# A minibinder for a DUF3795 domain-containing protein

Target sequence: MTTEYPIKKYPTVACCGLDCGLCPMYYTKGPSKCPGCCGPNFINKHPSCSIITCCVKKSNFETCAECSEFPCSKINKWDKYDSFISHKVSLSNLEIIKEEGIEQFLTQQKRRIELLELMLEEFNEGRSKSFFCIATALLPIDDLEKGLKESKRQIKEEKIDAKDLKAKSKVLKDNLTKLANFKSIELKLKRK

Starting binder: MSRKEELKELLEFAYENEIIDDDIYDFLKKYLDEVGEDELSESEFQEIYIFLKLKIDDYLAKQ

Predicted structure:
């Protein structure tokens, strides 16, 4: 029996709608790096998943948005509680894919990934990766851009050293948190 | 040692050695403190165990 799933075309979005391209494990250096849903060697990085079995192995779909039964009971129960990435937007991601196509979804996700990579490169003091992953998954793109713009302005105004990652991280995290609070979006993972 | 206790030991080791960040620690700590041993399903155990174990193994390989 093979232990591998077929490789998906777009591993940055899971069969179940999770934003694997915004997951802390996707941005891990080293052997524990997750390749995304059904990416290369995925089975060695992730527990088995009945949604992948149904979606990819049995149906040969890229995501559950292609299924005529969507949203089925299995998918509705799946996004109830967070794991190491937020599950809150999984169902709405699949709805966007179904209604607008996967290319439109990937275009907006690419922008979120670009913003996350910038945050990890320029604002991560070494302990904020999960926070930035959560923020880029849950906040509207316009708010992410506003938070970054205001943070860069504030860093320049206060003459914060470009190498002071602790201070830069705090500025960006505070600004993203303010924007999230204004929208009543909680930037925390929850299992309930 | 119970499964819940095993996960808690892995969690504390990972946090003490800066293998995971504060948000992940707070999330898992709260969950493991609140979940009952009988409420921790096999799939939930494997999800958390594989996450922690893989990251710890990476760390130990670099020593």

All the structures and binding effects described here are computed, not measured.

## Around the target's F84 and P47

Q: Binder I48, in helix 3, only grazes target F84. What does I48M do?

A: Predicted binding is unchanged, so the starting design remains the parent sequence, the best so far. M48 brushes target F84 and R191, and binder D21 gains a hydrogen bond to target S130. These additions seem to count for little.

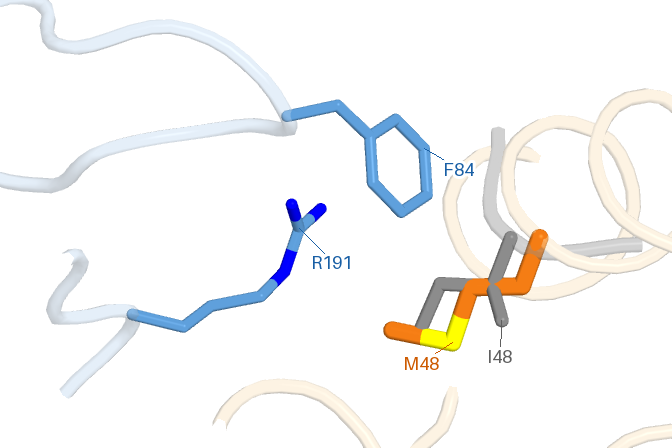
I48M near target F84 and R191, with the old side chain gray, the new one orange and target residues blue. Each close-up shows one of several predicted models, with close polar atoms joined by dashes; the text goes by what most predictions agree on, which may be fewer bonds.

Q: Binder F27, in helix 2, rests against target S83, L189, K190 and R191. How does F27Y fare?

A: It is predicted to strengthen binding and joins the parent sequence. Y27 keeps that packing and hydrogen-bonds to the backbone of target D82 and S83. The added hydroxyl probably anchors a ring that already fits. Binder D21 again bonds to target S130, though that brought no benefit in the previous step.

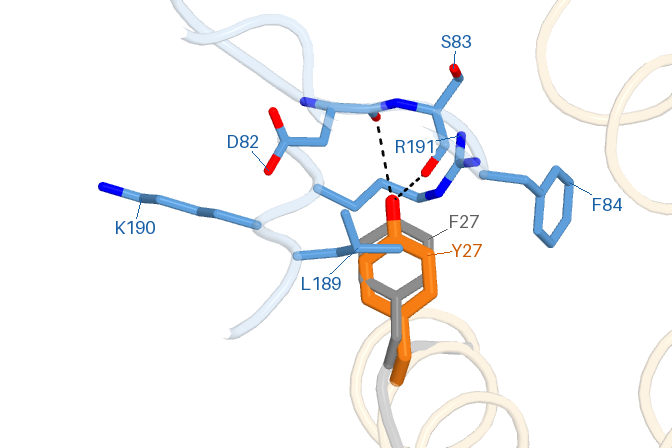
F27Y with target D82, S83 and L189 to R191.

Q: Binder I50, in helix 3, leans on target P47. What follows from I50M?

A: Predicted binding is improved, and M50 is carried forward. It lies along target N44, K45, H46 and P47. Being longer and unbranched, methionine can likely follow this surface farther than isoleucine.

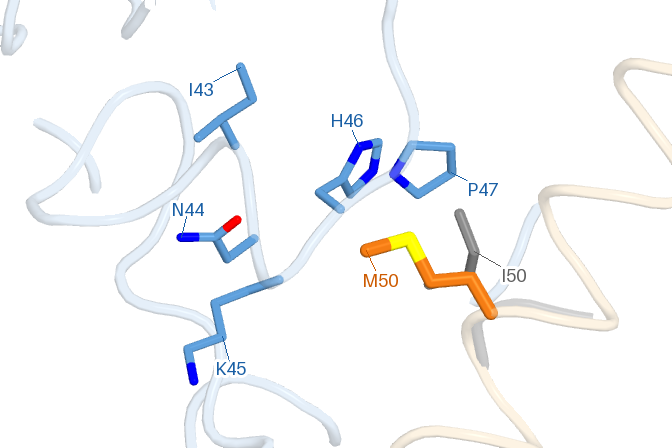
I50M beside target I43 to P47.

## Acidic side chains facing the target's S32, S130 and R191

Q: Binder D58, in helix 3, contacts target P31 and S32, hydrogen-bonding to the serine's backbone and side chain. What happens with D58Y?

A: The substitution is predicted to weaken binding sharply and is dropped. The variant has no reliable bound structure to inspect, but a bulky ring plausibly cannot reproduce the close polar fit of a carboxylate.

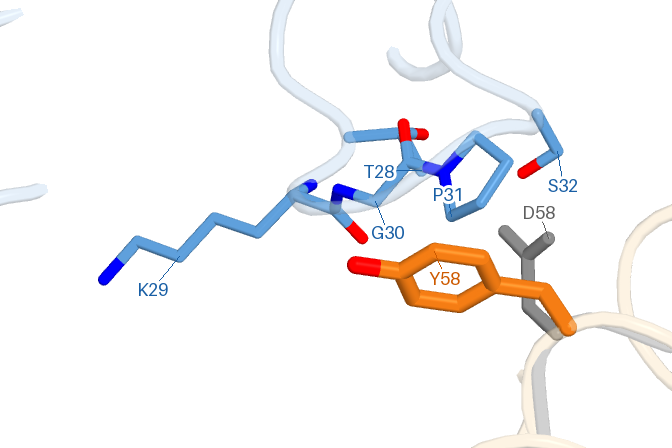
D58Y laid onto the parent's pose, near target T28 to S32.

Q: Binder D21, in the loop before helix 2, sits against target R127 and hydrogen-bonds to the backbone and side chain of target S130. What about D21P?

A: Predicted binding is greatly reduced, so D21 stays. The variant cannot be placed on the target with confidence. Proline's side chain offers no hydrogen bonds, and its rigid ring may also distort the loop.

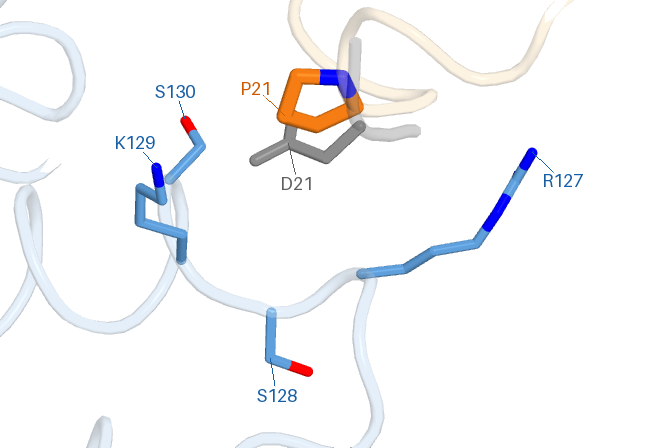
D21P beside target R127 to S130.

Q: Binder E47, in helix 3, touches target F84 and forms a salt bridge with target R191. What is the effect of E47I?

A: It is predicted to diminish binding and is set aside. I47 meets target P47 and F84, without the salt bridge. Binder I24 gains contact with target F84 and binder Y27 with target D82, but Y27 loses its hold on target S83, and binder D21 loses its bond to the target S130 side chain. The branched residue may be unsettling the fit nearby.

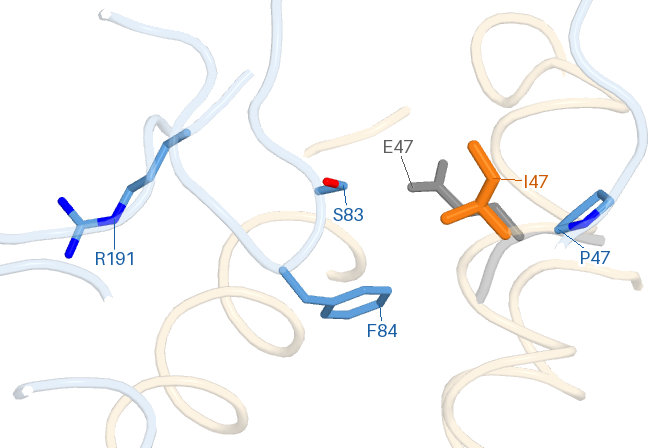
E47I among target P47, S83, F84 and R191.

Q: Back at binder D21, with its contacts to target R127 and S130, what does D21Y do?

A: Predicted binding is reduced, and the parent sequence stands. Y21 still touches target R127 but makes no hydrogen bonds to S130. Binder I24, M50 and K55 also lose contacts, while binder E47 picks up target S83. Both replacements suggest that this spot suits a small hydrogen-bond acceptor.

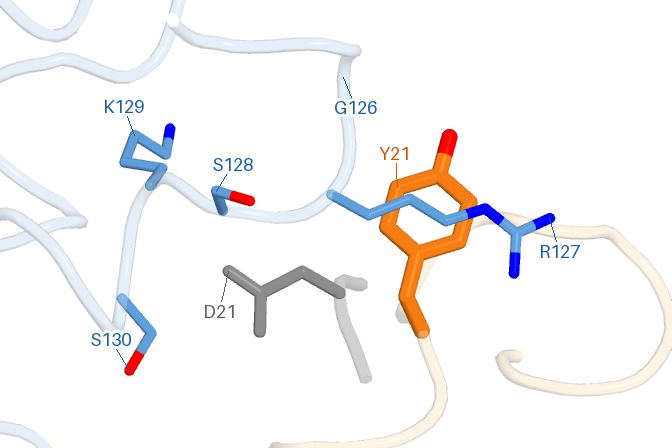
D21Y beside target G126 to S130.

## Aromatic rings at the target's M25, F84 and R191

Q: Binder F51, in helix 3, nestles against target M25 and F84. How does F51D turn out?

A: A large loss of binding is predicted, and F51 is retained. No dependable model of the complex emerges. Aspartate probably fares poorly because it removes a broad nonpolar surface and puts a charge beside greasy side chains.

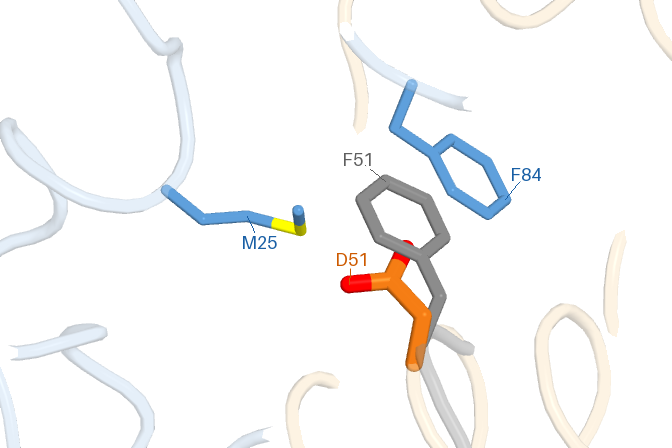
F51D laid onto the parent's pose, near target M25 and F84.

Q: Binder Y31, in helix 2, lies against target R191. What comes of Y31F?

A: Predicted binding stays about the same, and the parent sequence keeps Y31. F31 contacts the same arginine, which suggests that the hydroxyl is dispensable here, unlike at binder position 27.

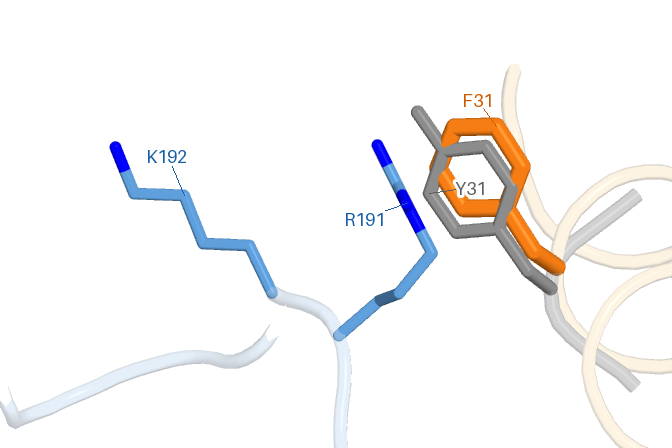
Y31F beside target R191 and K192.

## Along the binder's third helix

Q: Binder D58 touches target P31 and hydrogen-bonds to target S32. What does D58N do?

A: It is predicted to diminish binding severely and is discarded, again with no trustworthy pose. Asparagine is nearly the size of aspartate, but it is neutral and trades an acceptor oxygen for a donor group. Taken with D58Y, this points to a need for the carboxylate itself.

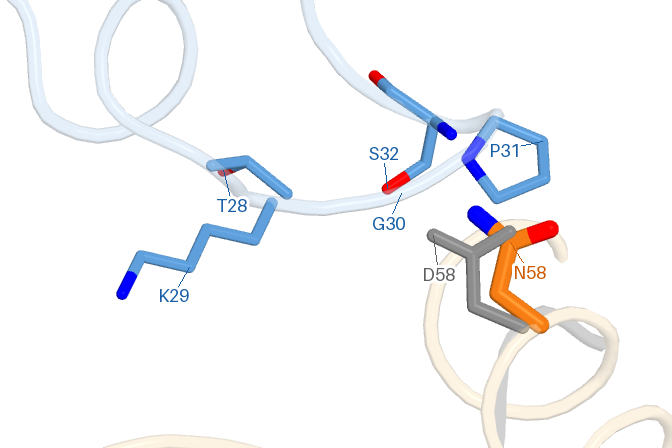
D58N laid onto the parent's pose, near target T28 to S32.

Q: Binder L54 rests on target K45. What happens with L54P?

A: Predicted binding is reduced, so leucine remains. P54 leaves target K45 and only skims target S32. Binder Y27 and E47 gain contacts, but binder M50 loses target N44 and binder D58 sits less snugly on target S32. Proline lacks a backbone NH and likely disturbs the helix carrying these residues.

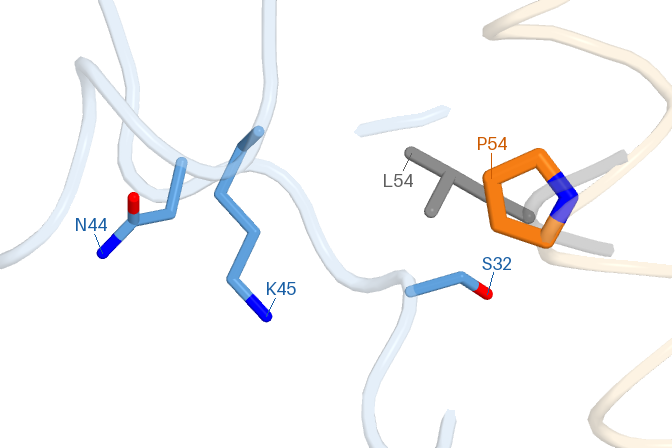
L54P near target S32, N44 and K45.

Q: Binder E47 contacts target F84 and pairs with target R191. How does E47D compare?

A: This step is predicted to weaken binding and is not kept. D47 makes only glancing contact with target P47 and F84, and the salt bridge is gone. The shorter side chain may leave a charge unpaired near nonpolar groups, though the contacts do not settle the cause.

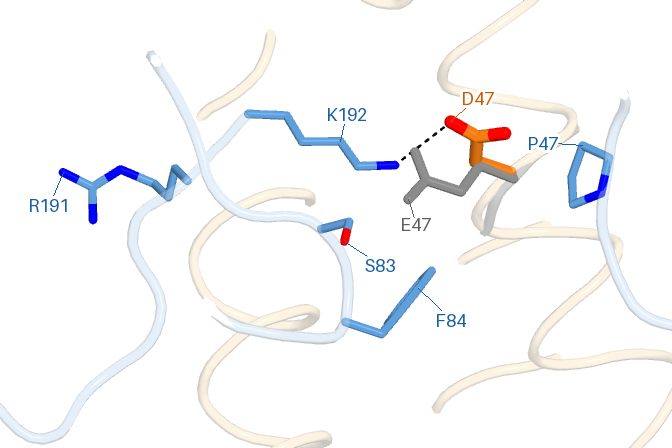
E47D among target P47, S83, F84, R191 and K192.

Q: Binder M50 spans target N44 to P47. What is the result of M50N?

A: Predicted binding is reduced, and methionine stays. N50 holds no lasting contact with the target, and binder L54 loses target K45. Along with the earlier isoleucine, this suggests that the site rewards nonpolar reach.

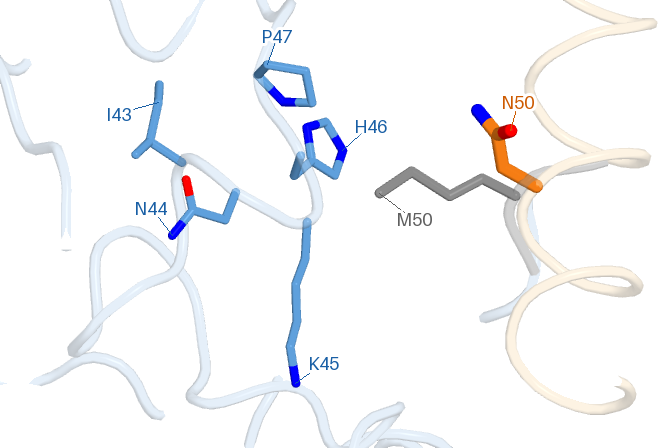
M50N beside target I43 to P47.

Q: Binder K55 touches target M25, hydrogen-bonds to target T28 and lies close to target K129. What does K55Q do?

A: It is predicted to boost binding and enters the parent sequence. Q55 keeps the target M25 contact but not the hydrogen bond. Binder Y27, L54 and D58 gain contacts with target F84, S32 and G30 respectively, while binder M50 loses target N44. Removing a positive charge near target K129 probably relieves enough repulsion to outweigh the losses.

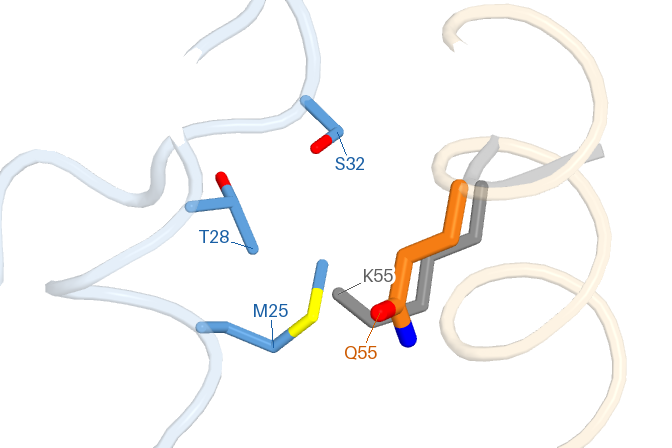
K55Q near target M25, T28 and S32.

## The target's R127, S130 and F84

Q: Binder I24, in helix 2, sits against target S130. What follows from I24M?

A: Predicted binding is improved, and M24 is carried forward. It trades target S130 for F84, whose ring is likely a better partner for a nonpolar side chain. The backbone of binder I20 also gains a hydrogen bond to target R127, and binder Q55 meets target T28, while binder Y27 leaves target F84.

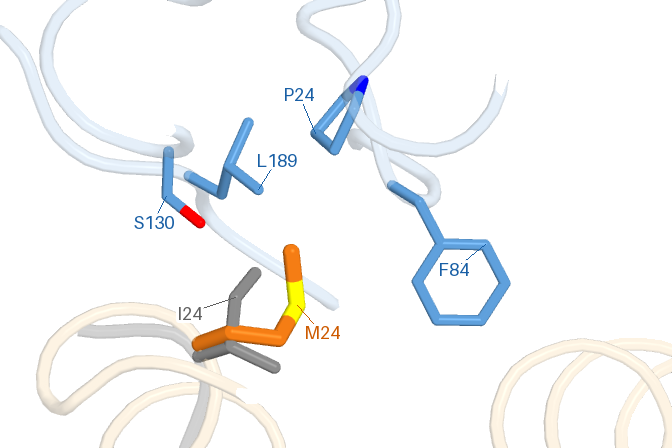
I24M among target P24, F84, S130 and L189.

Q: Binder Y15, in helix 1, now makes only faint contact with target R127. What about Y15L?

A: Predicted binding is unchanged, and Y15 stays. L15 has no consistent target contact, and the backbone bond from binder I20 to target R127 disappears. Neither interaction seems to carry much weight.

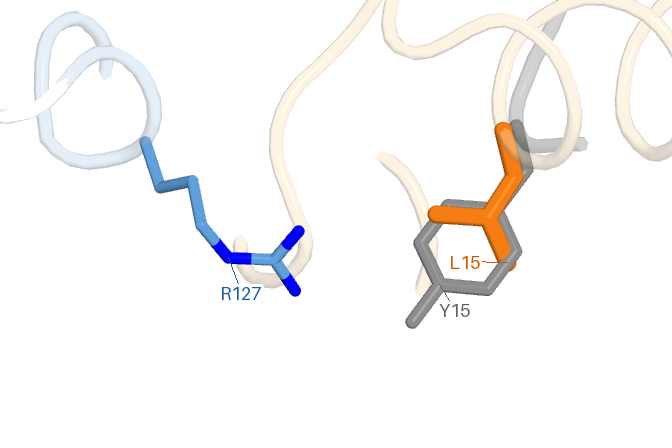
Y15L near target R127.

Q: Binder E47 still forms its salt bridge with target R191. What does E47A do?

A: Predicted binding holds about level, and the parent sequence keeps E47. A47 just grazes target P47 and F84, so the salt bridge appears dispensable. Isoleucine and aspartate may have brought penalties of their own, although they were tried in an earlier parent sequence.

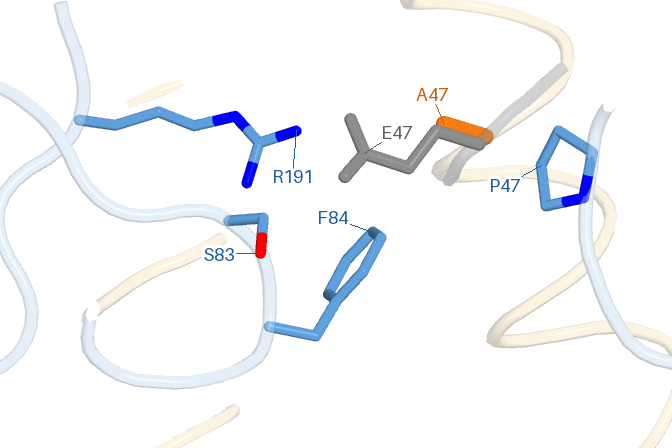
E47A among target P47, S83, F84 and R191.

## What this target wants from a binder

The best design combines F27Y, I50M, K55Q and I24M. It has a confidently modelled interface and is predicted to bind far more strongly than the starting design.

Final binder: MSRKEELKELLEFAYENEIIDDDMYDYLKKYLDEVGEDELSESEFQEIYMFLKLQIDDYLAKQ

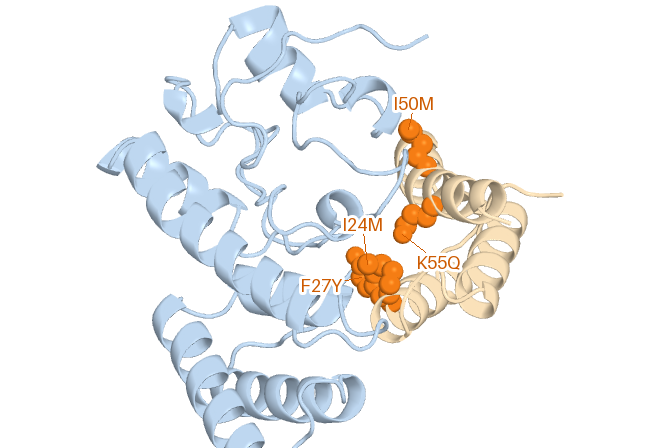
The final complex, with the target pale blue, the binder pale orange and side chains that differ from the start as orange spheres.

The predictions favor a nonpolar center, with binder F51 against target M25 and F84, binder M24 also on F84, and binder M50 and L54 along the target surface around K45. Binder position 27 does better with tyrosine, which adds hydrogen bonds to the backbone of target D82 and S83. On either side, the predictions favor aspartate at binder positions 21 and 58, bonded to target S130 and S32 respectively. Near target K129, binder position 55 prefers neutral glutamine to lysine.

Binder positions 15, 31 and 48 tolerate the substitutions tried, and position 47 accepts glutamate or alanine but does worse with isoleucine or aspartate. The predictions most strongly disfavor replacing binder D58, even with asparagine, or placing aspartate at 51 or proline at 21. They also argue against tyrosine at 21, a short polar side chain at 50 and proline at 54.